The target is nicotine blue oxidoreductase (nboR) from Paenarthrobacter nicotinovorans.

Target sequence: MGDTDLPCVTGVLLAAGAGKRLGRGPKALLPYRGRTLVEDAAETMLVGGCHEVVIVLGANAQAVCARANLEPYRIVVNHDWSSGMGSSYLAGDAAAHTKNHILVALVDQPGLSVTTVGRLLVSHRPGRISSAAYSSLDSPRVLRRGHPMVIDAGLRPAVASTVSGDAGARVFLRQKPWLVDLIDCSDESTGEDVDTVEQMYRLL

Starting nanobody, numbered sequentially along the chain: EVQLLESGGGEVQPGGSLRLSCAASGFTFSSYAISWYRQAPGKQREWVSYISSGGSTYYAESVKGRFTISRDNAKNTLYLQMSSLRAEDTAVYYCARDDEYKADWSDYFDIWGQGTLVTVKP

Predicted complex (target, then binder):
Amino acid sequence: MGDTDLPCVTGVLLAAGAGKRLGRGPKALLPYRGRTLVEDAAETMLVGGCHEVVIVLGANAQAVCARANLEPYRIVVNHDWSSGMGSSYLAGDAAAHTKNHILVALVDQPGLSVTTVGRLLVSHRPGRISSAAYSSLDSPRVLRRGHPMVIDAGLRPAVASTVSGDAGARVFLRQKPWLVDLIDCSDESTGEDVDTVEQMYRLL
Amino acid sequence: EVQLLESGGGEVQPGGSLRLSCAASGFTFSSYAISWYRQAPGKQREWVSYISSGGSTYYAESVKGRFTISRDNAKNTLYLQMSSLRAEDTAVYYCARDDEYKADWSDYFDIWGQGTLVTVKP
């Protein structure tokens, strides 16, 4: 499949958190599938079809850069990382070329696969958001919006304008659910993240 | 034990009002954003309103101007004041703890209440 068959997409990997609730240092450096979480996720995004990957670092950015091989990717350091995830999203969005869609992924959500990335890119429709979605044992007939997600280049300014302080982008997604296509990725992972020691089993 | 318990549901005429409450226990309520969701029979659960830990409020377009979310951190209680109720507002209403440390983009929550039924009848 050539470049003209897929949209031009910048992968935006949000990896700025300190990992304080987990207590194991920056989550970006946690071991996963023979590498660090950040290396695994960034390579998966690139191999899955993103034209480039921008990694947004914050807490412990220098330690992450020293201990992970991030040379193939673009690095953005968000010095305002402690204000919340919204500032990291805006930093990554600003680094992406304005004509590209962005594929947003989170370093703390293990189980990202090349198949999931490719499925989103192939399924993406102009003017929309294409979101990986997952079902759970508690509600197996209900898909829940998760990550990664593709934000159409045309929607990026509108999404960015709703990102503020303590709300992040969730308000846009909740106010305009008709713009979101849910793409079932339950066959690839659970869509869960790792925030606490009790959740570490999700990295196995 | 972390719990959310909704109350205040009931039967109301079109154009009427109800006030829902959500009592929280077992966690530091003031540190979390909380959402209201609703689920009508045969429909998917839909988001209604959100209040951040800092008190900022947000609404679905279908309820904006008619519903007001608020919180009383001293009483560990979330409220939803509903007015100008319509038949399409008939649903089971749930509160859910919205973990601001999780990714902004996920609707997957571990902590939900049991729900309270609101019925709007002609």
């Amino acid at each position: 499949m050539g470049d003209t068959d897929l949209p031009c997409v910048t992968g935006v990997l949000l990896a700025a958190g300190a990992g304080k609730r987990l207590g194991r240092g920056p989550k970006a450096l946690l071991p996963y599938r023979g590498r660090t979480l950040v290396e695994d996720a960034a390579e998966t995004m690139l191999v899955g079809g993103c034209h480039e990957v921008v990694i947004v670092l914050g807490a412990n950015a220098q330690a992450v850069c020293a201990r992970a091989n991030l040379e193939p990717y673009r690095i953005v350091v968000n010095h305002d990382w402690s204000s919340g995830m919204g500032s990291s999203y805006l930093a990554g969005d600003a680094a992406a070329h304005t004509k590209n869609h962005i594929l947003v992924a989170l370093v703390d959500q293990p189980g990202l696969s090349v198949t999931t990335v490719g499925r989103l890119l192939v399924s993406h429709r102009p003017g929309r958001i294409s979101s990986a979605a997952y079902s759970s044992l508690d509600s197996p007939r209900v898909l829940r919006r998760g990550h990664p997600m593709v934000i159409d280049a045309g929607l990026r300014p509108a999404v960015a304008s709703t990102v503020s302080g303590d709300a992040g982008a969730r308000v846009f997604l909740r106010q305009k659910p008709w713009l979101v296509d849910l793409i079932d990725c339950s066959d690839e992972s659970t869509g869960e993240d790792v925030d606490t020691v009790e959740q570490m089993y999700r990295l196995l | 034990e972390v719990q959310l318990l909704e109350s205040g549901g009931g039967e109301v005429q079109p154009g009427g009002s109800l006030r829902l409450s959500c009592a929280a226990s077992g966690f530091t309520f003031s540190s979390y954003a909380i959402s209201w969701y609703r689920q009508a029979p045969g429909k998917q659960r839909e988001w209604v309103s959100y209040i951040s830990s800092g008190g900022s409020t947000y609404y679905a377009e279908s309820v904006k101007g008619r519903f007001t979310i608020s919180r009383d951190n001293a009483k560990n209680t979330l409220y939803l004041q509903m007015s100008s109720l319509r038949a399409e507002d008939t649903a089971v209403y749930y509160c859910a703890r919205d973990d601001e440390y999780k990714a902004d983009w996920s609707d997957y929550f571990d902590i939900w209440g049991q729900g309270t039924l609101v019925t709007v009848k002609p």

All structures and binding outcomes here come from computational prediction, and none has been measured experimentally.

The first mutant carries Y59T in the binder's CDR2 and is predicted to impair binding. Y59 hydrogen-bonds to target Q175 through its backbone, which threonine could also do in principle, yet the mutant cannot be placed reliably on the target. The ring may help hold that backbone in position. The starting sequence remains the working design.

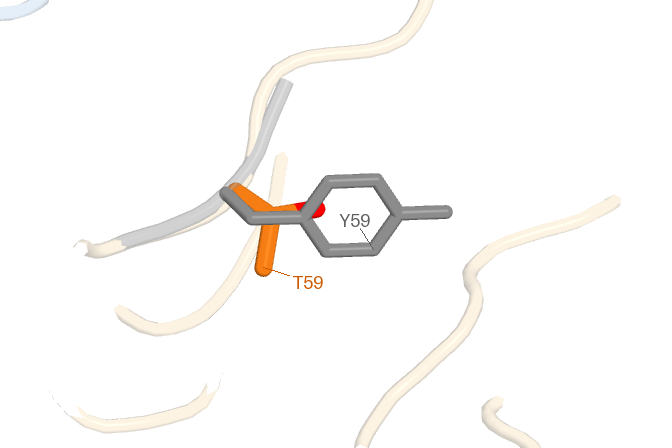
Y59T, with the old binder laid onto the new pose, the old side chain gray and the new one orange; target residues, blue in the close-ups, are too distant to be drawn here. Only one of the repeated predictions is pictured each time, with dashes for its possible hydrogen bonds; the text follows the consensus of the predictions, so the two can differ.

For D98N, in CDR3, the predicted effect is negative. D98 forms salt bridges with R170 and R174, two helical arginines of the target. Asparagine keeps the size but removes the charge, and no dependable complex emerges, which suggests that the charge matters.

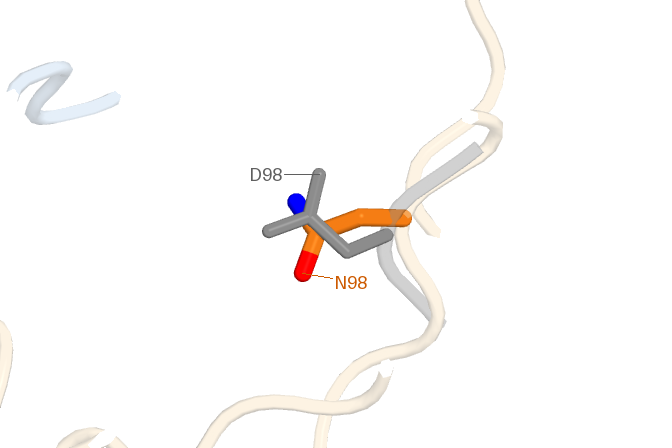
D98N, with the old binder laid onto the new pose and no target residue near enough to draw.

D98Q is predicted to impair binding severely. Glutamine reaches farther than aspartate, but the binder's placement is uncertain. A neutral amide of either length seems a poor replacement for an acid facing two arginines.

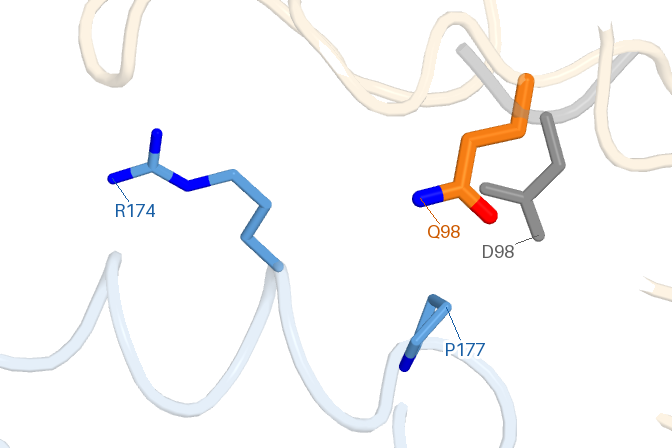
D98Q, with the old binder overlaid on the new pose, beside target R174 and P177.

D98E is predicted to improve binding, and this mutant becomes the working design. E98 makes salt bridges with the same target residues, R170 and R174, so the gain may come from a longer side chain meeting them with better geometry. Glutamine has nearly the same reach, so length appears to help only when the charge comes with it.

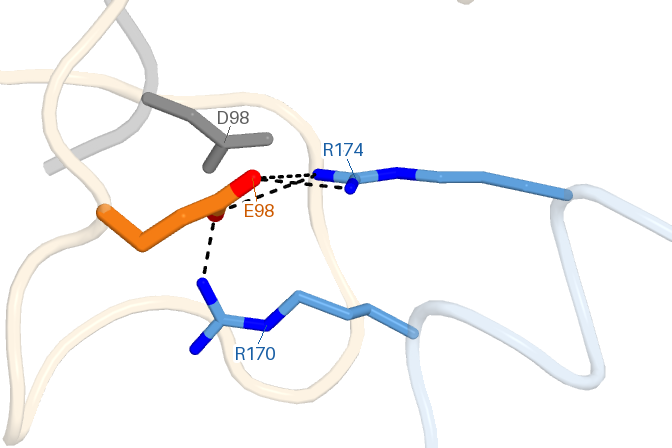
D98E with target R170 and R174.

In CDR2, S52Y has a strongly negative predicted effect. The small hydroxyl of S52 hydrogen-bonds to D166 in a target loop, whereas the mutant has no well-defined binding mode. Tyrosine also offers a hydroxyl, but at the end of a ring that is probably too large for this spot.

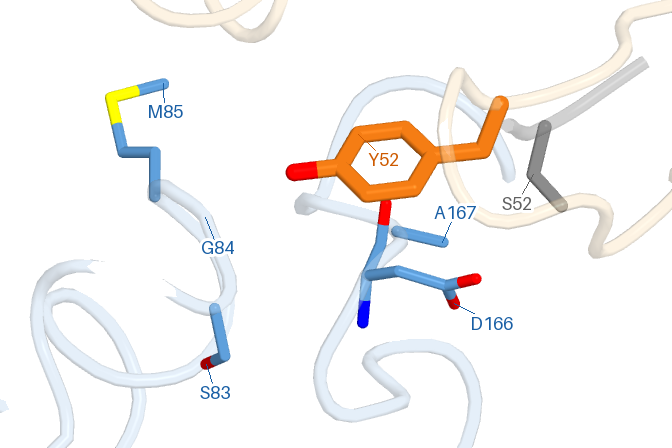
S52Y with target S83, G84, M85, D166 and A167.

The CDR3 substitution E100V is predicted to impair binding greatly. E100 has no consistent target partner in the working design, and the mutant cannot be positioned with confidence, so contacts do not explain the result. Glutamate may support the loop's shape or suit a solvent-facing position.

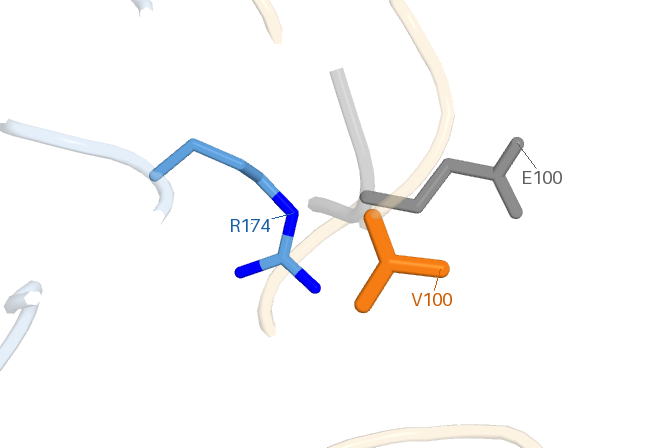
E100V, with the old binder superimposed on the new pose, and target R174.

Combining S35Y in CDR1 with E100L gives a large negative predicted effect. S35 hydrogen-bonds to target R174, and the mutant's structure is too uncertain to show what replaces that bond. Tyrosine could crowd the arginine, or leucine could share the drawback of valine at position 100. The two substitutions cannot be judged separately here.

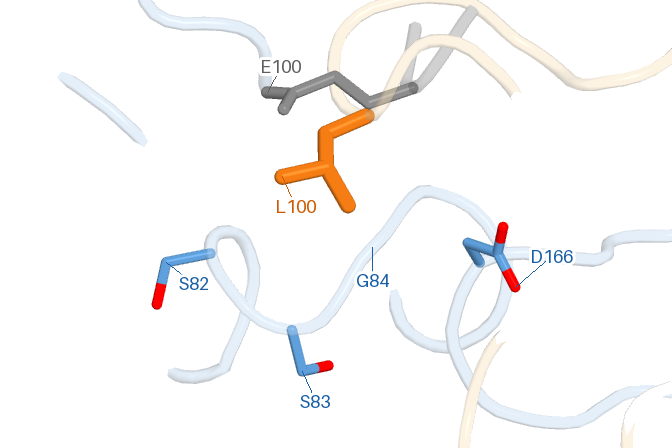
E100L with target S82, S83, G84 and D166.

S52D is predicted to impair binding. It replaces the hydrogen-bond donor facing target D166 with a second carboxylate, and no reliable arrangement is found. Charge repulsion is a plausible cause. Taken with S52Y, this suggests that the position suits a small, uncharged side chain.

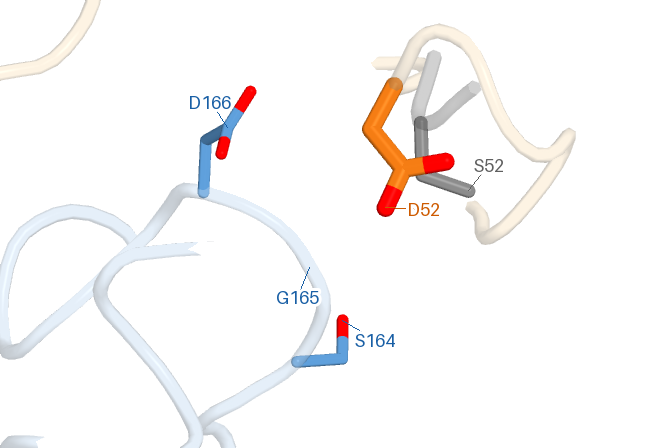
S52D with target S164, G165 and D166.

Together, A103P and D104E in CDR3 are predicted to improve binding slightly, and both enter the working design. Where A103 makes a backbone hydrogen bond to target R170, P103 rests against target L106. D104 contacts target G168, hydrogen-bonds to the backbone of A169 and forms a salt bridge with R170. E104 gives up that bridge but keeps backbone hydrogen bonding to R170, lies against target M85, G168 and A169, and hydrogen-bonds to the backbone of G86. Proline may stiffen the loop while glutamate extends its reach, though neither can be credited alone.

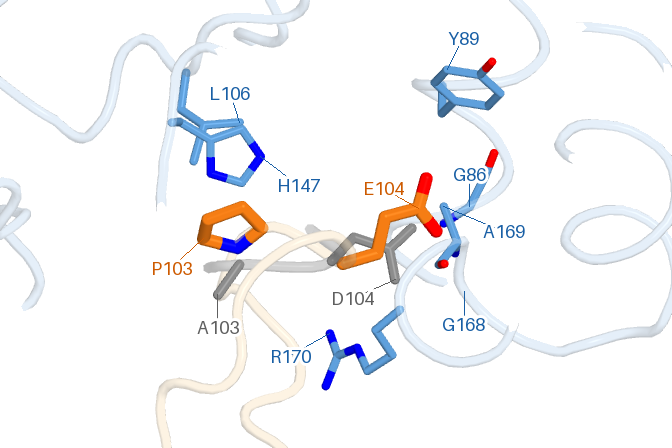
A103P and D104E with target G86, Y89, L106, H147, G168, A169 and R170.

With Y58T in CDR2 and P103F in CDR3, the predicted effect is strongly negative. Y58 covers target A167 and V171 and hydrogen-bonds to the backbone of G165, while P103 meets target L106. The mutant yields no trustworthy complex. Threonine is probably too short to span the tyrosine's contacts, and phenylalanine adds bulk while removing proline's constraint, so either could be responsible.

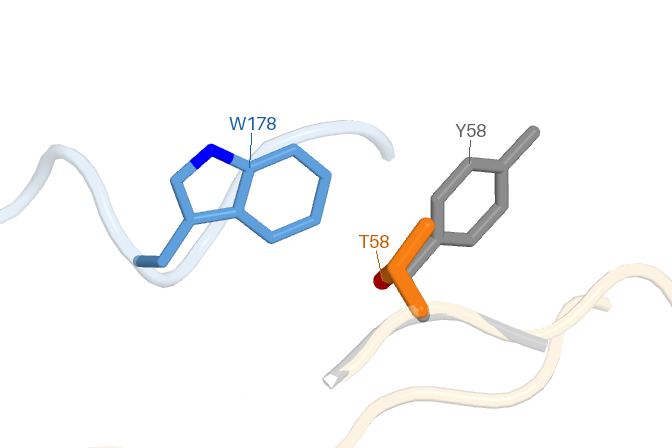
Y58T, with the old binder laid onto the new pose, and target W178.

The CDR3 pair W105F and S106T has a slightly positive predicted effect and is carried forward. W105 sits in a largely hydrophobic pocket formed by target Y89, V104, H147, M149, I151, A169 and L173. F105 keeps these neighbours and the backbone hydrogen bond to target R145, and also reaches V159. Binder position 106 stays marginal: serine grazes target R145, R170 and R174, and threonine grazes L106, H147 and R170. Elsewhere, binder Y59 loses its backbone hydrogen bond to target Q175. The smaller ring may settle into the pocket more comfortably, but its contribution is not separated from that of threonine.

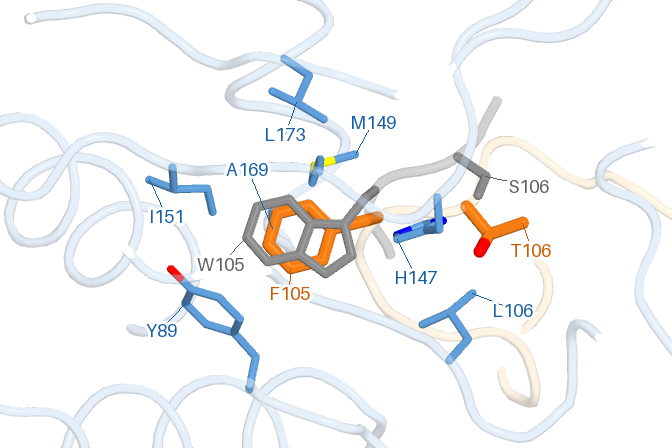
W105F and S106T with target Y89, L106, H147, M149, I151, A169 and L173.

A mutant pairing Y59T with K102V in CDR3 is predicted to impair binding severely. Y59 now only brushes target Q175, whereas K102 forms salt bridges with target D193 and D195. Valine cannot make such bridges, and the mutant's position on the target is unresolved. Losing the charge is a reasonable explanation, but Y59T alone is unfavorable in the starting design and may contribute here too.

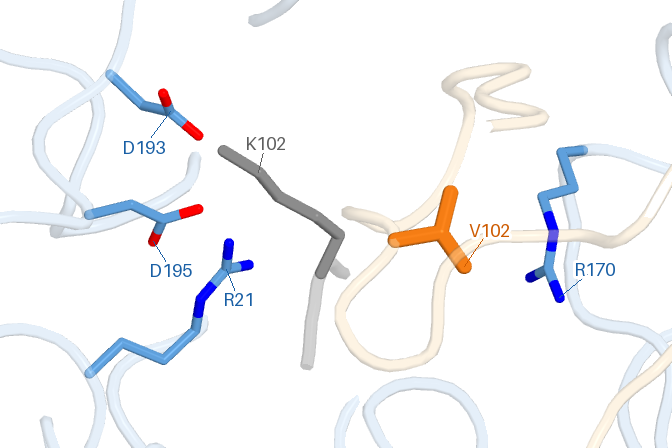
K102V with target R21, R170, D193 and D195.

For G54H in CDR2 together with K102R, the predicted effect is negative. Histidine, like glycine, makes only glancing contact with target D166. R102 keeps the salt bridge to target D193 but not the one to D195, and binder D99 loses its bridge to target R21. Binder Y58 gains contact with target D166 and a hydrogen bond to the backbone of A167, and Y59 regains its bond to target Q175. These gains apparently fail to offset the lost charge pairs. Lysine may fit this site better than arginine, although an effect of the histidine cannot be excluded.

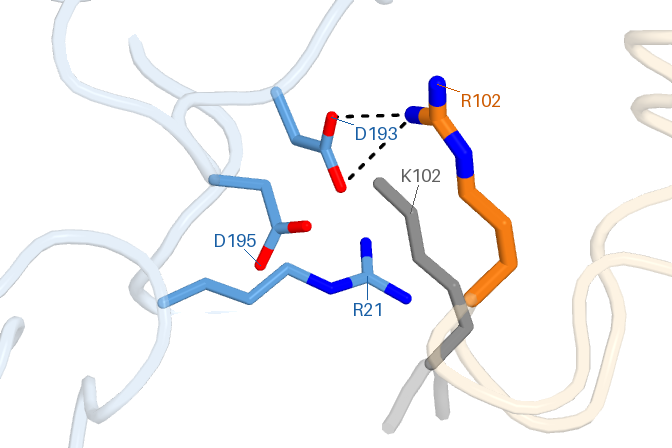
K102R with target R21, D193 and D195.

Y50W and Y58F, both in CDR2, are together predicted to impair binding greatly. Locally, the changes are modest. W50 still lies against target A167 and V171, and F58 keeps its packing and adds target T162, though without a hydroxyl it loses the bond to the backbone of G165. Farther away, binder S35 and E98 both lose their interactions with target R174, and binder Y101 leaves target R21. New hydrogen bonds from binder S56 and Y59 to target G165 and Q175, and a salt bridge from binder E61 to target K176, do not compensate. The pattern suggests that conservative-looking substitutions can shift the whole binder, here at the expense of its hold on R174.

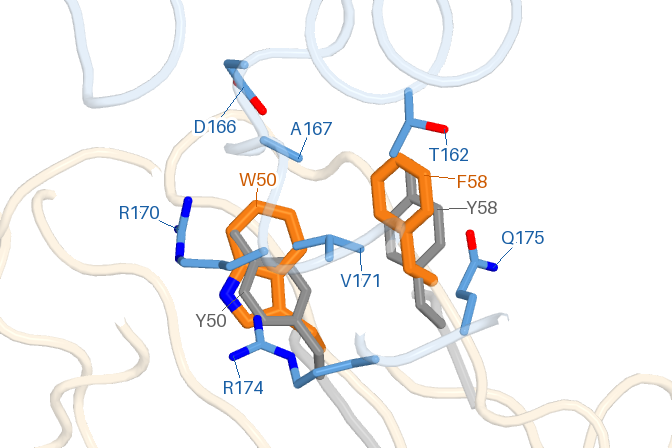
Y50W and Y58F with target T162, D166, A167, R170, V171, R174 and Q175.

The best design overall carries D98E, A103P, D104E, W105F and S106T, which together are predicted to improve binding greatly over the start. Its interface is modelled with moderate confidence.

Final sequence: EVQLLESGGGEVQPGGSLRLSCAASGFTFSSYAISWYRQAPGKQREWVSYISSGGSTYYAESVKGRFTISRDNAKNTLYLQMSSLRAEDTAVYYCAREDEYKPEFTDYFDIWGQGTLVTVKP

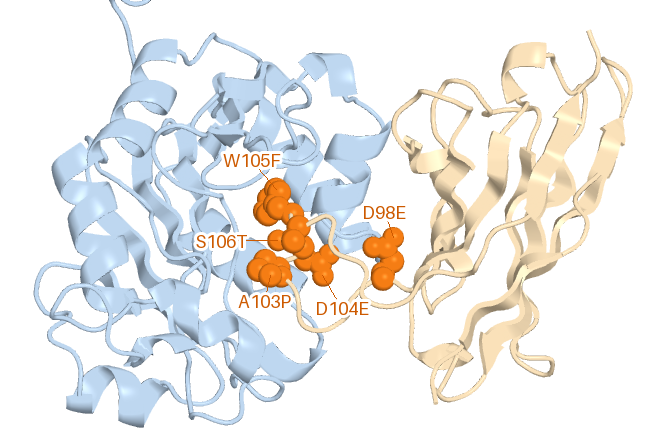
The whole final complex, with the target pale blue, the binder pale orange and the side chains that differ from the start as orange spheres.

The predictions favor a binder that surrounds target R170 and R174 with acids and hydrogen-bond partners. The clearest preference is at binder position 98, where glutamate outperforms aspartate and both outperform their amides. Binder S35, Y37 and D107 also engage R174, with D107 bridging to target R145 as well, while the backbone of P103 and E104 holds R170. An aromatic side chain at 105 fills the hydrophobic pocket, K102 pairs with target D193 and D195, and D99 pairs with target R21. In CDR2, the favored arrangement is a small hydrogen-bond donor at 52 facing target D166, and tyrosines at 50 and 58 over target A167 and V171.

Single substitutions argue against a neutral amide at 98, a bulky or acidic residue at 52, threonine at 59 and valine at 100. Paired substitutions suggest, less directly, avoiding large rings at 35 and 103, replacement of K102, and changes to Y50 and Y58.